A nanobody against the transcriptional regulator YceK

The surface this nanobody covers on YceK, a helix-turn-helix transcriptional regulator, runs across a pair of strands, the neighbouring loops and part of a helix. It is a polar patch, with acidic and basic side chains close together. Every structure and every effect on binding described here is computed rather than measured.

The target sequence is: MNIKQQNKKQVLVPMLKALADETRLDIVRTLRDTPGELSCGDIGERMSIAKSTASYHFRTLREAGLISTRKDIRTKYVSLRRDVFDEYLPGFLDSL

The starting nanobody is: EVQLVESGGGLVQAGGSLRLSCVASGITVEKRELAWYRQPPGNERDWVATIYKGEIRYADSVKGRFTVSRDNAKNTLYLQMNSLEPEDTATYYCWDFKNEIWGQGTLVTVSS

Numbering runs sequentially along each chain and follows no antibody scheme. Substitutions are always in the binder, and each design is built from and compared with the best so far, the incumbent.

The first design changes Tyr52 to Glu in CDR2. The tyrosine lies against the target's Arg82 and Asp86 and hydrogen bonds to the latter. There is reason to expect that this substitution makes binding weaker. The variant has no reliably modelled position on the target, so its contacts are unknown, but a carboxylate here would probably be repelled by Asp86.

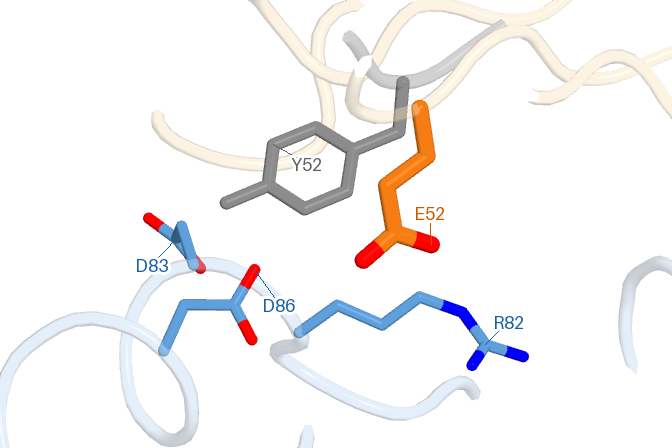
Tyr52 to Glu is laid onto the incumbent's pose near target Arg82, Asp83 and Asp86, with the old side chain gray, the new one orange and target residues blue. The close-ups each come from a single predicted structure, whose polar contacts are dashed; only those that persist from model to model count as bonds in the text.

Next come Glu33 to Asp in CDR1, and Lys98 to Glu and Glu100 to Ser in CDR3. Glu33 forms a salt bridge with target Arg82 but sits close to the acidic Asp83. Lys98 rests on target Arg81, and Glu100 hydrogen bonds to target Ser68 and the backbone of Thr69. The prediction for the trio is that binding goes down. No dependable pose emerges. Shortening two side chains may leave their partners out of reach, though no single substitution can be blamed.

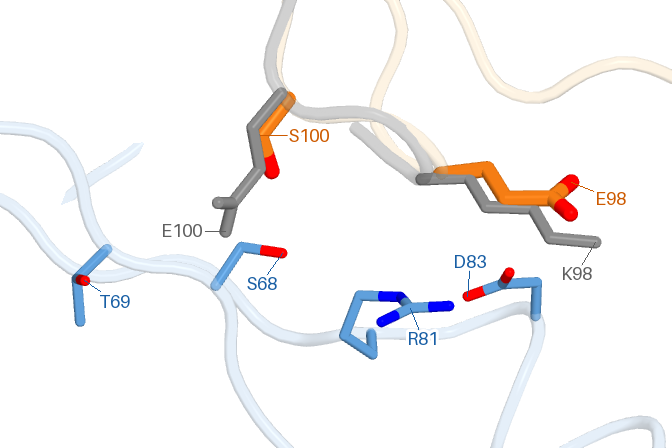
Glu100 to Ser and Lys98 to Glu are overlaid on the incumbent's pose, with target Ser68, Thr69, Arg81 and Asp83.

Another design combines Tyr52 to Lys, Arg57 to Gln and Phe97 to Thr. Tyr52 is the partner of target Asp86, and Arg57, also in CDR2, lies near the like charge of target Arg82. Phe97, in CDR3, touches target Ser79 and hydrogen bonds through its backbone to Ser68. Together these changes yield what is predicted to be a looser binder. Its placement is uncertain, and giving up two aromatic rings may cost more than is gained by easing the repulsion between the arginines.

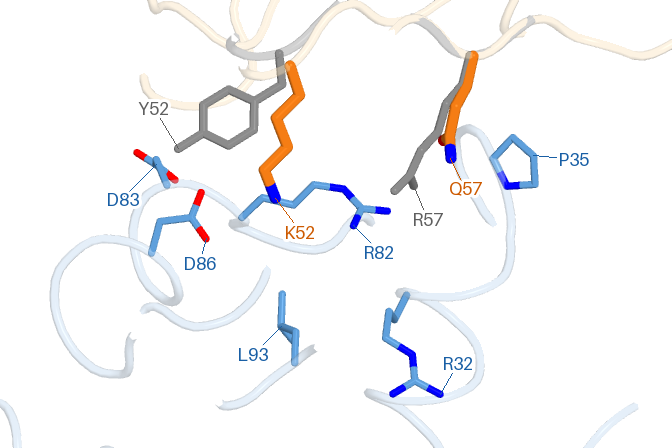
Arg57 to Gln and Tyr52 to Lys are set on the incumbent's pose, with target residues including Pro35, Arg82 and Asp86.

Now take Glu33 to Tyr, Arg57 to Gln and Lys98 to Trp, which replace the two charges near target Arg82 and the lysine on target Arg81. Computed binding strength seems about level with the incumbent's. Tyr33 hydrogen bonds to the backbone of target Leu80 and lies along Arg81, Arg82 and Asp83. Gln57 meets target Pro35, and Trp98 reaches target Lys4, Asp83 and Val84. The new contacts may only repay the lost salt bridge, and the starting design stays.

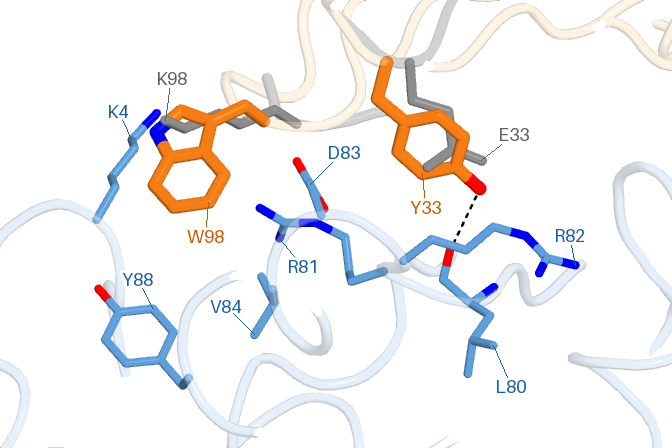
Glu33 to Tyr and Lys98 to Trp are shown with target Lys4, Leu80 through Val84, and Tyr88.

Arg57 to Tyr and Phe97 to Tyr alter the arginine beside target Arg82 and the ring on target Ser79. The pair reduces predicted affinity. The model does not settle on a binding arrangement, so there are no trustworthy contacts to explain the loss.

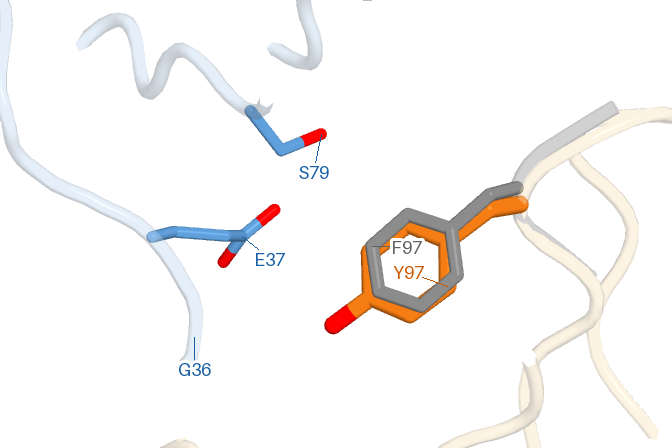
Phe97 to Tyr is shown with target Gly36, Glu37 and Ser79.

Phe97 to Tyr appears again, now with Tyr52 to Ala and Lys53 to Arg. Besides the ring on target Ser79, this changes both partners of target Asp86, since Lys53 forms a salt bridge to it. The computed result for binding is rough parity with the incumbent, which is retained. Ala52 makes no lasting contact and Arg53 only grazes target Asp86 and Glu87, while Tyr97 keeps the backbone bond and covers target Ser68 and Ser79. Binder Glu33 trades its salt bridge for a bond to the backbone of target Arg82, and binder Glu44 and Glu100 each lose a hydrogen bond. Tyr52 is apparently dispensable in this combination, perhaps because the interface readjusts.

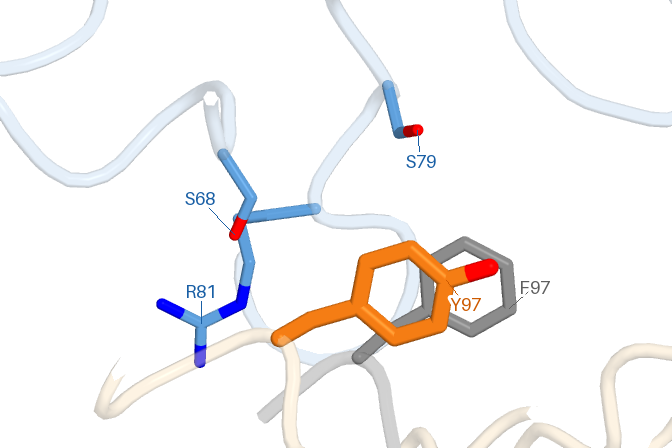
Phe97 to Tyr is shown with target Ser68, Ser79 and Arg81.

The next design makes two CDR1 substitutions, Thr28 to Ile and Glu33 to Gln. Thr28 has no stable contact, while Glu33 sits by the opposite charges of target Arg82 and Asp83. There is reason to expect much stronger binding, and this becomes the incumbent. Gln33 hydrogen bonds to the target backbone at Leu80, Arg82 and Asp83 and rests against Asp83. An amide can both donate and accept hydrogen bonds, and it escapes the repulsion a carboxylate feels here. Elsewhere, binder Trp47 and Phe97 gain packing, while Tyr52 leaves target Arg82 and Glu100 loses its bond to target Ser68. Ile28 stays out of steady contact, so the glutamine is the likelier cause, although the two changes are not separated.

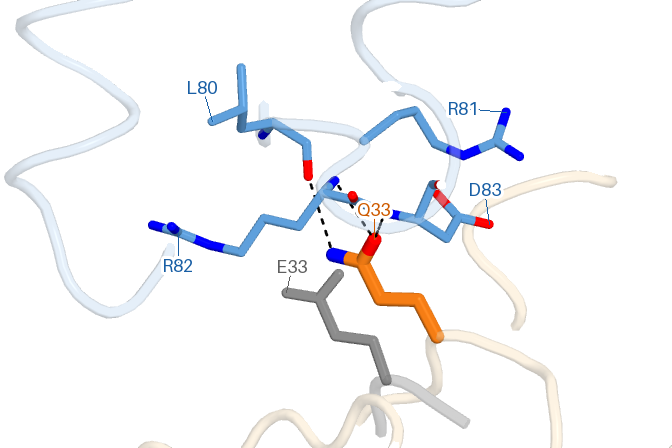
Glu33 to Gln is shown with target Leu80, Arg81, Arg82 and Asp83.

With Ile28 and Gln33 carried forward, Lys98 to Glu reverses the charge that lies against target Arg81. The prediction is that binding stays essentially flat, and the lysine is kept. Glu98 does form a salt bridge with Arg81, but it also comes near target Asp83, so attraction and repulsion plausibly cancel.

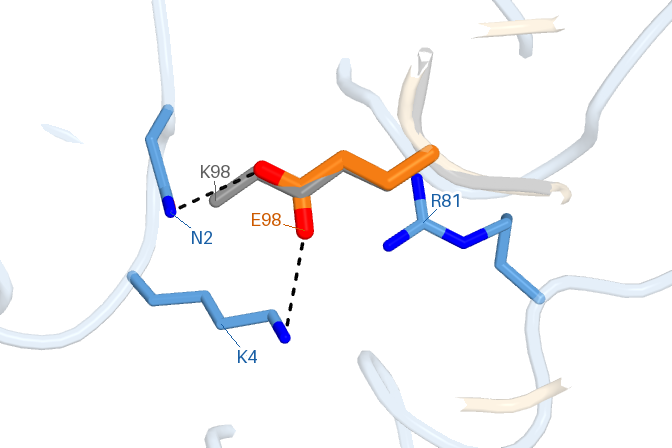
Lys98 to Glu is shown with target Asn2, Lys4 and Arg81.

Gln33 to Tyr and Phe97 to Tyr replace the amide bonded to three target residues and the ring now on target Ser68 and Ser79. Applied together, they yield a looser binder in the model. Tyr97 makes the same contacts as the phenylalanine. Tyr33 lies along target Arg81 to Asp83 but keeps only the backbone bond to Leu80. This suggests that extra packing does not replace the amide's hydrogen bonds, even if tyrosine could stand in for glutamate in an earlier combination.

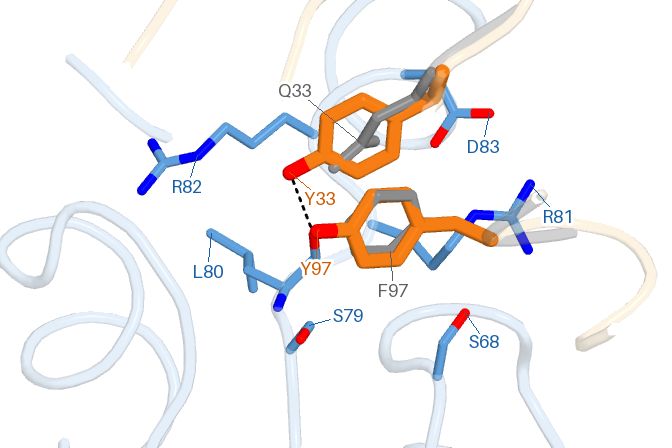
Gln33 to Tyr and Phe97 to Tyr are shown with target Ser68 and Ser79 through Asp83.

Gly54 to Asp, at a CDR2 position with no regular target contact, is paired with Phe97 to Leu at the two target serines. Modelled binding strength seems lower than for the incumbent. Asp54 finds no partner, and Leu97 holds on to target Ser68 but loses Ser79. Leucine may cover the strands less well than a flat ring, though replacing a glycine could also strain CDR2.

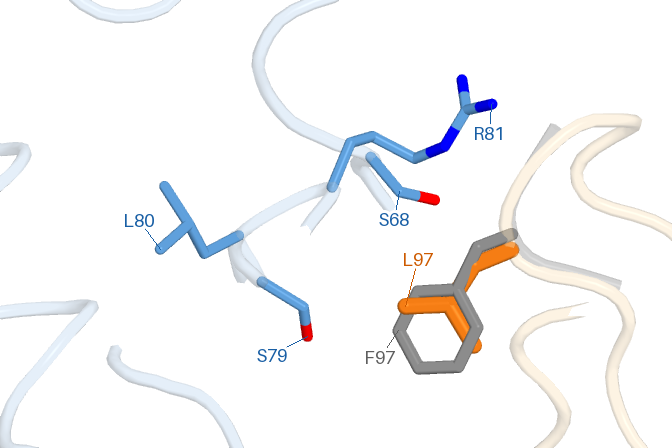
Phe97 to Leu is shown with target Ser68, Ser79, Leu80 and Arg81.

Glu55 to Asp shortens a CDR2 side chain that has no persistent contact with the target. The substitution enhances predicted affinity and joins the incumbent. Asp55 only brushes target Arg82. Its charge may be better placed near the arginine, but so faint a contact hardly explains the gain.

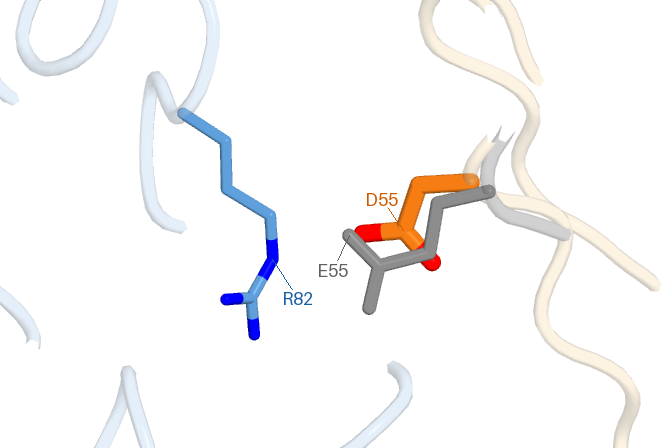
Glu55 to Asp is shown with target Arg82.

Then come Tyr52 to Arg, Arg57 to Gln and Lys98 to Thr. In this incumbent, Tyr52 touches target Asp83 and bonds to Asp86, Arg57 lies on target Pro35 and Arg82, and Lys98 remains on target Arg81. The computed result is a loss of binding. Arg52 forms a salt bridge with Asp86 but approaches the positive Arg82, and binder Lys53 loses its own bridge to Asp86. Gln57 retains Pro35, and Thr98 hydrogen bonds to Arg81. One reading is that the new salt bridge merely displaces the old one while adding repulsion.

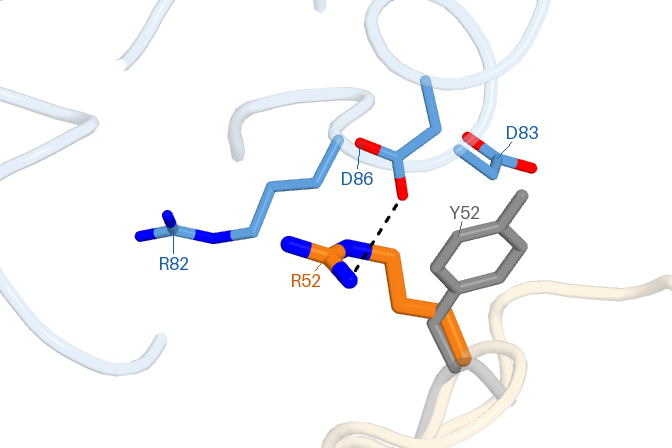
Tyr52 to Arg is shown with target Arg82, Asp83 and Asp86.

Tyr52 to Ile and Asp55 to Tyr change the residue hydrogen bonded to target Asp86 and the acid skimming target Arg82. There is reason to expect weaker binding. Ile52 sits against target Arg82 and Asp83 but has no hydroxyl to offer, and Tyr55 makes no steady contact. Binder Arg57 escapes its repulsion, yet Lys53 again loses its salt bridge. Losing both polar links to Asp86 probably matters, as may the removal of Asp55.

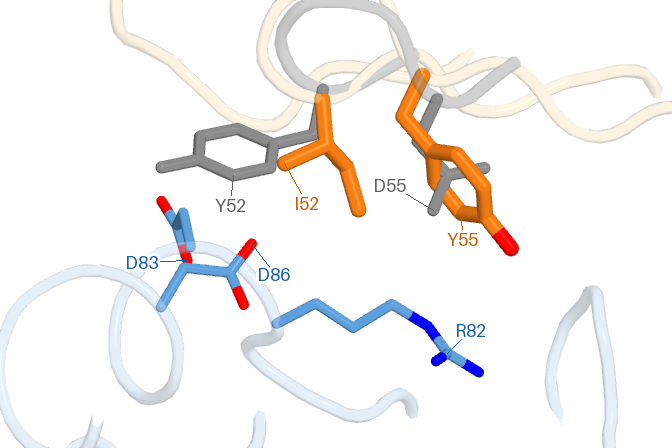
Tyr52 to Ile and Asp55 to Tyr are shown with target Arg82, Asp83 and Asp86.

Tyr52 to Lys, now alone, replaces the ring on target Asp83 and Asp86 with a flexible cation. The prediction is that binding falls sharply. The binder cannot be placed with any certainty. Since glutamate also fares poorly here, a reasonable inference is that either charge meets a like-charged target neighbour, Arg82 for a base and Asp86 for an acid.

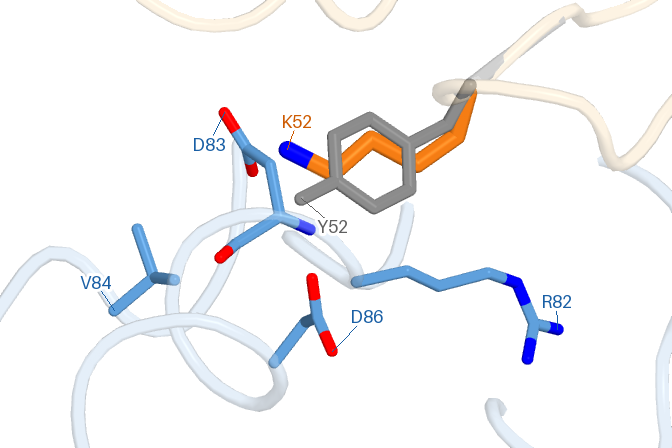
Tyr52 to Lys is laid onto the incumbent's pose, with target Arg82, Asp83, Val84 and Asp86.

Gln33 to Glu, Arg57 to Glu and Phe97 to Trp involve all three CDRs. The old residues contact, respectively, the target backbone around Arg82, target Pro35 and Arg82, and the two target serines. The combination yields what is expected to be a far looser binder, with no convincing pose. Undoing the amide at 33 is a natural suspect, but the charge reversal and the larger ring could contribute.

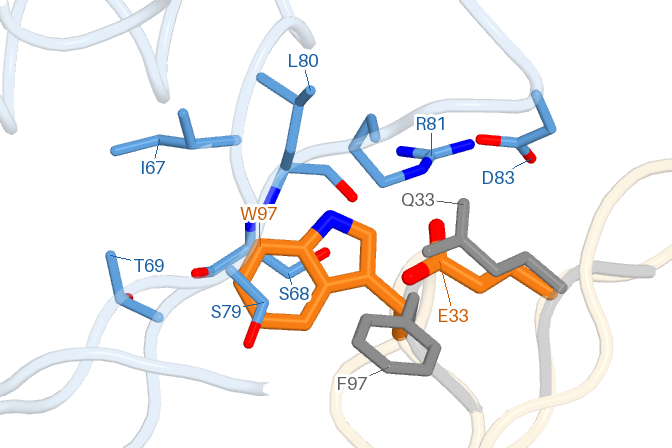
Gln33 to Glu and Phe97 to Trp are overlaid on the incumbent's pose, with target residues including Ser68, Ser79, Leu80 and Asp83.

Another design makes Ile56 to Leu in CDR2, with Lys98 to Gln and Asn99 to Arg in CDR3. Of the old residues, only Lys98 consistently touches the target, at Arg81. Predicted binding strength seems higher than for the incumbent, and all three are carried forward. Gln98 still rests on Arg81, while Leu56 and Arg99 have no stable partners. Removing a positive charge beside the arginine may help, but the acid at 98 brought no gain, and the contacts leave the cause open.

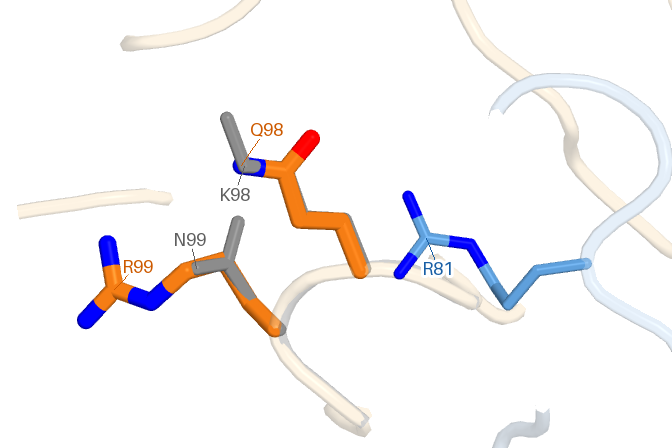
Lys98 to Gln and Asn99 to Arg are shown with target Arg81.

Gln33 to Asp puts a short acid in place of the amide bonded to the backbone of target Leu80, Arg82 and Asp83. The substitution greatly reduces predicted affinity. Binder Asp33 and Asp55 both form salt bridges with Arg82, and Tyr52 touches it again. However, the backbone bonds vanish, and binder Trp47, Arg57 and Phe97 each lose some packing. As a lone substitution, this is the clearest sign that the site prefers hydrogen bonds to its backbone over charge pairing.

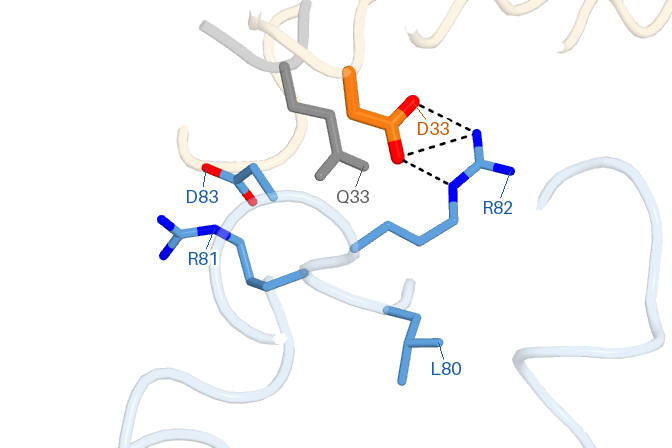
Gln33 to Asp is shown with target Leu80, Arg81, Arg82 and Asp83.

The best design overall therefore carries Thr28 to Ile, Glu33 to Gln, Glu55 to Asp, Ile56 to Leu, Lys98 to Gln and Asn99 to Arg. It is predicted to bind far better than the start, with a confidently modelled interface.

Its sequence is: EVQLVESGGGLVQAGGSLRLSCVASGIIVEKRQLAWYRQPPGNERDWVATIYKGDLRYADSVKGRFTVSRDNAKNTLYLQMNSLEPEDTATYYCWDFQREIWGQGTLVTVSS

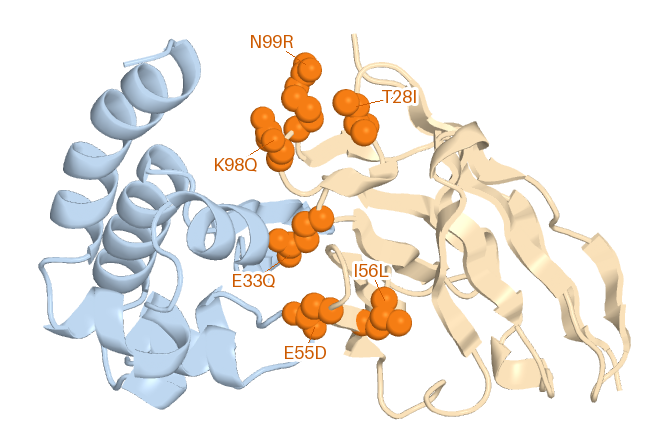
The whole final complex is shown with the target pale blue, the binder pale orange and the side chains that differ from the start as orange spheres.

What the predictions favor against this target is neutral hydrogen bonding where its charges are mixed. Binder position 33 does best with glutamine, which engages the target backbone at Leu80, Arg82 and Asp83. Tyrosine at 52 and lysine at 53 hold target Asp86 between them. Phenylalanine at 97 covers target Ser68 and Ser79, and no design replacing it comes out ahead, though it is never changed alone. Aspartate is preferred to glutamate at 55, while 98 accepts lysine, glutamate or glutamine against target Arg81.

The framework supplies much of the rest, and its preferences are untested. Binder Tyr37 and Trp47 meet the target loop from Pro35 to Glu37, binder Glu44 bonds to target Tyr77, and the backbone of binder Arg45 bonds to target Arg70 and Asp72. Binder Trp102 joins CDR3's Trp95 against Arg70, while Glu100, also in CDR3, reaches target Arg62 and Thr69.

The predictions argue against an acid at 33, either charge at 52, and adding salt bridges or bulk for their own sake. Around target Arg81 to Asp86, a side chain attracted to one residue is easily repelled by its neighbour, so a new ion pair has to be weighed against the hydrogen bonds and packing it disturbs.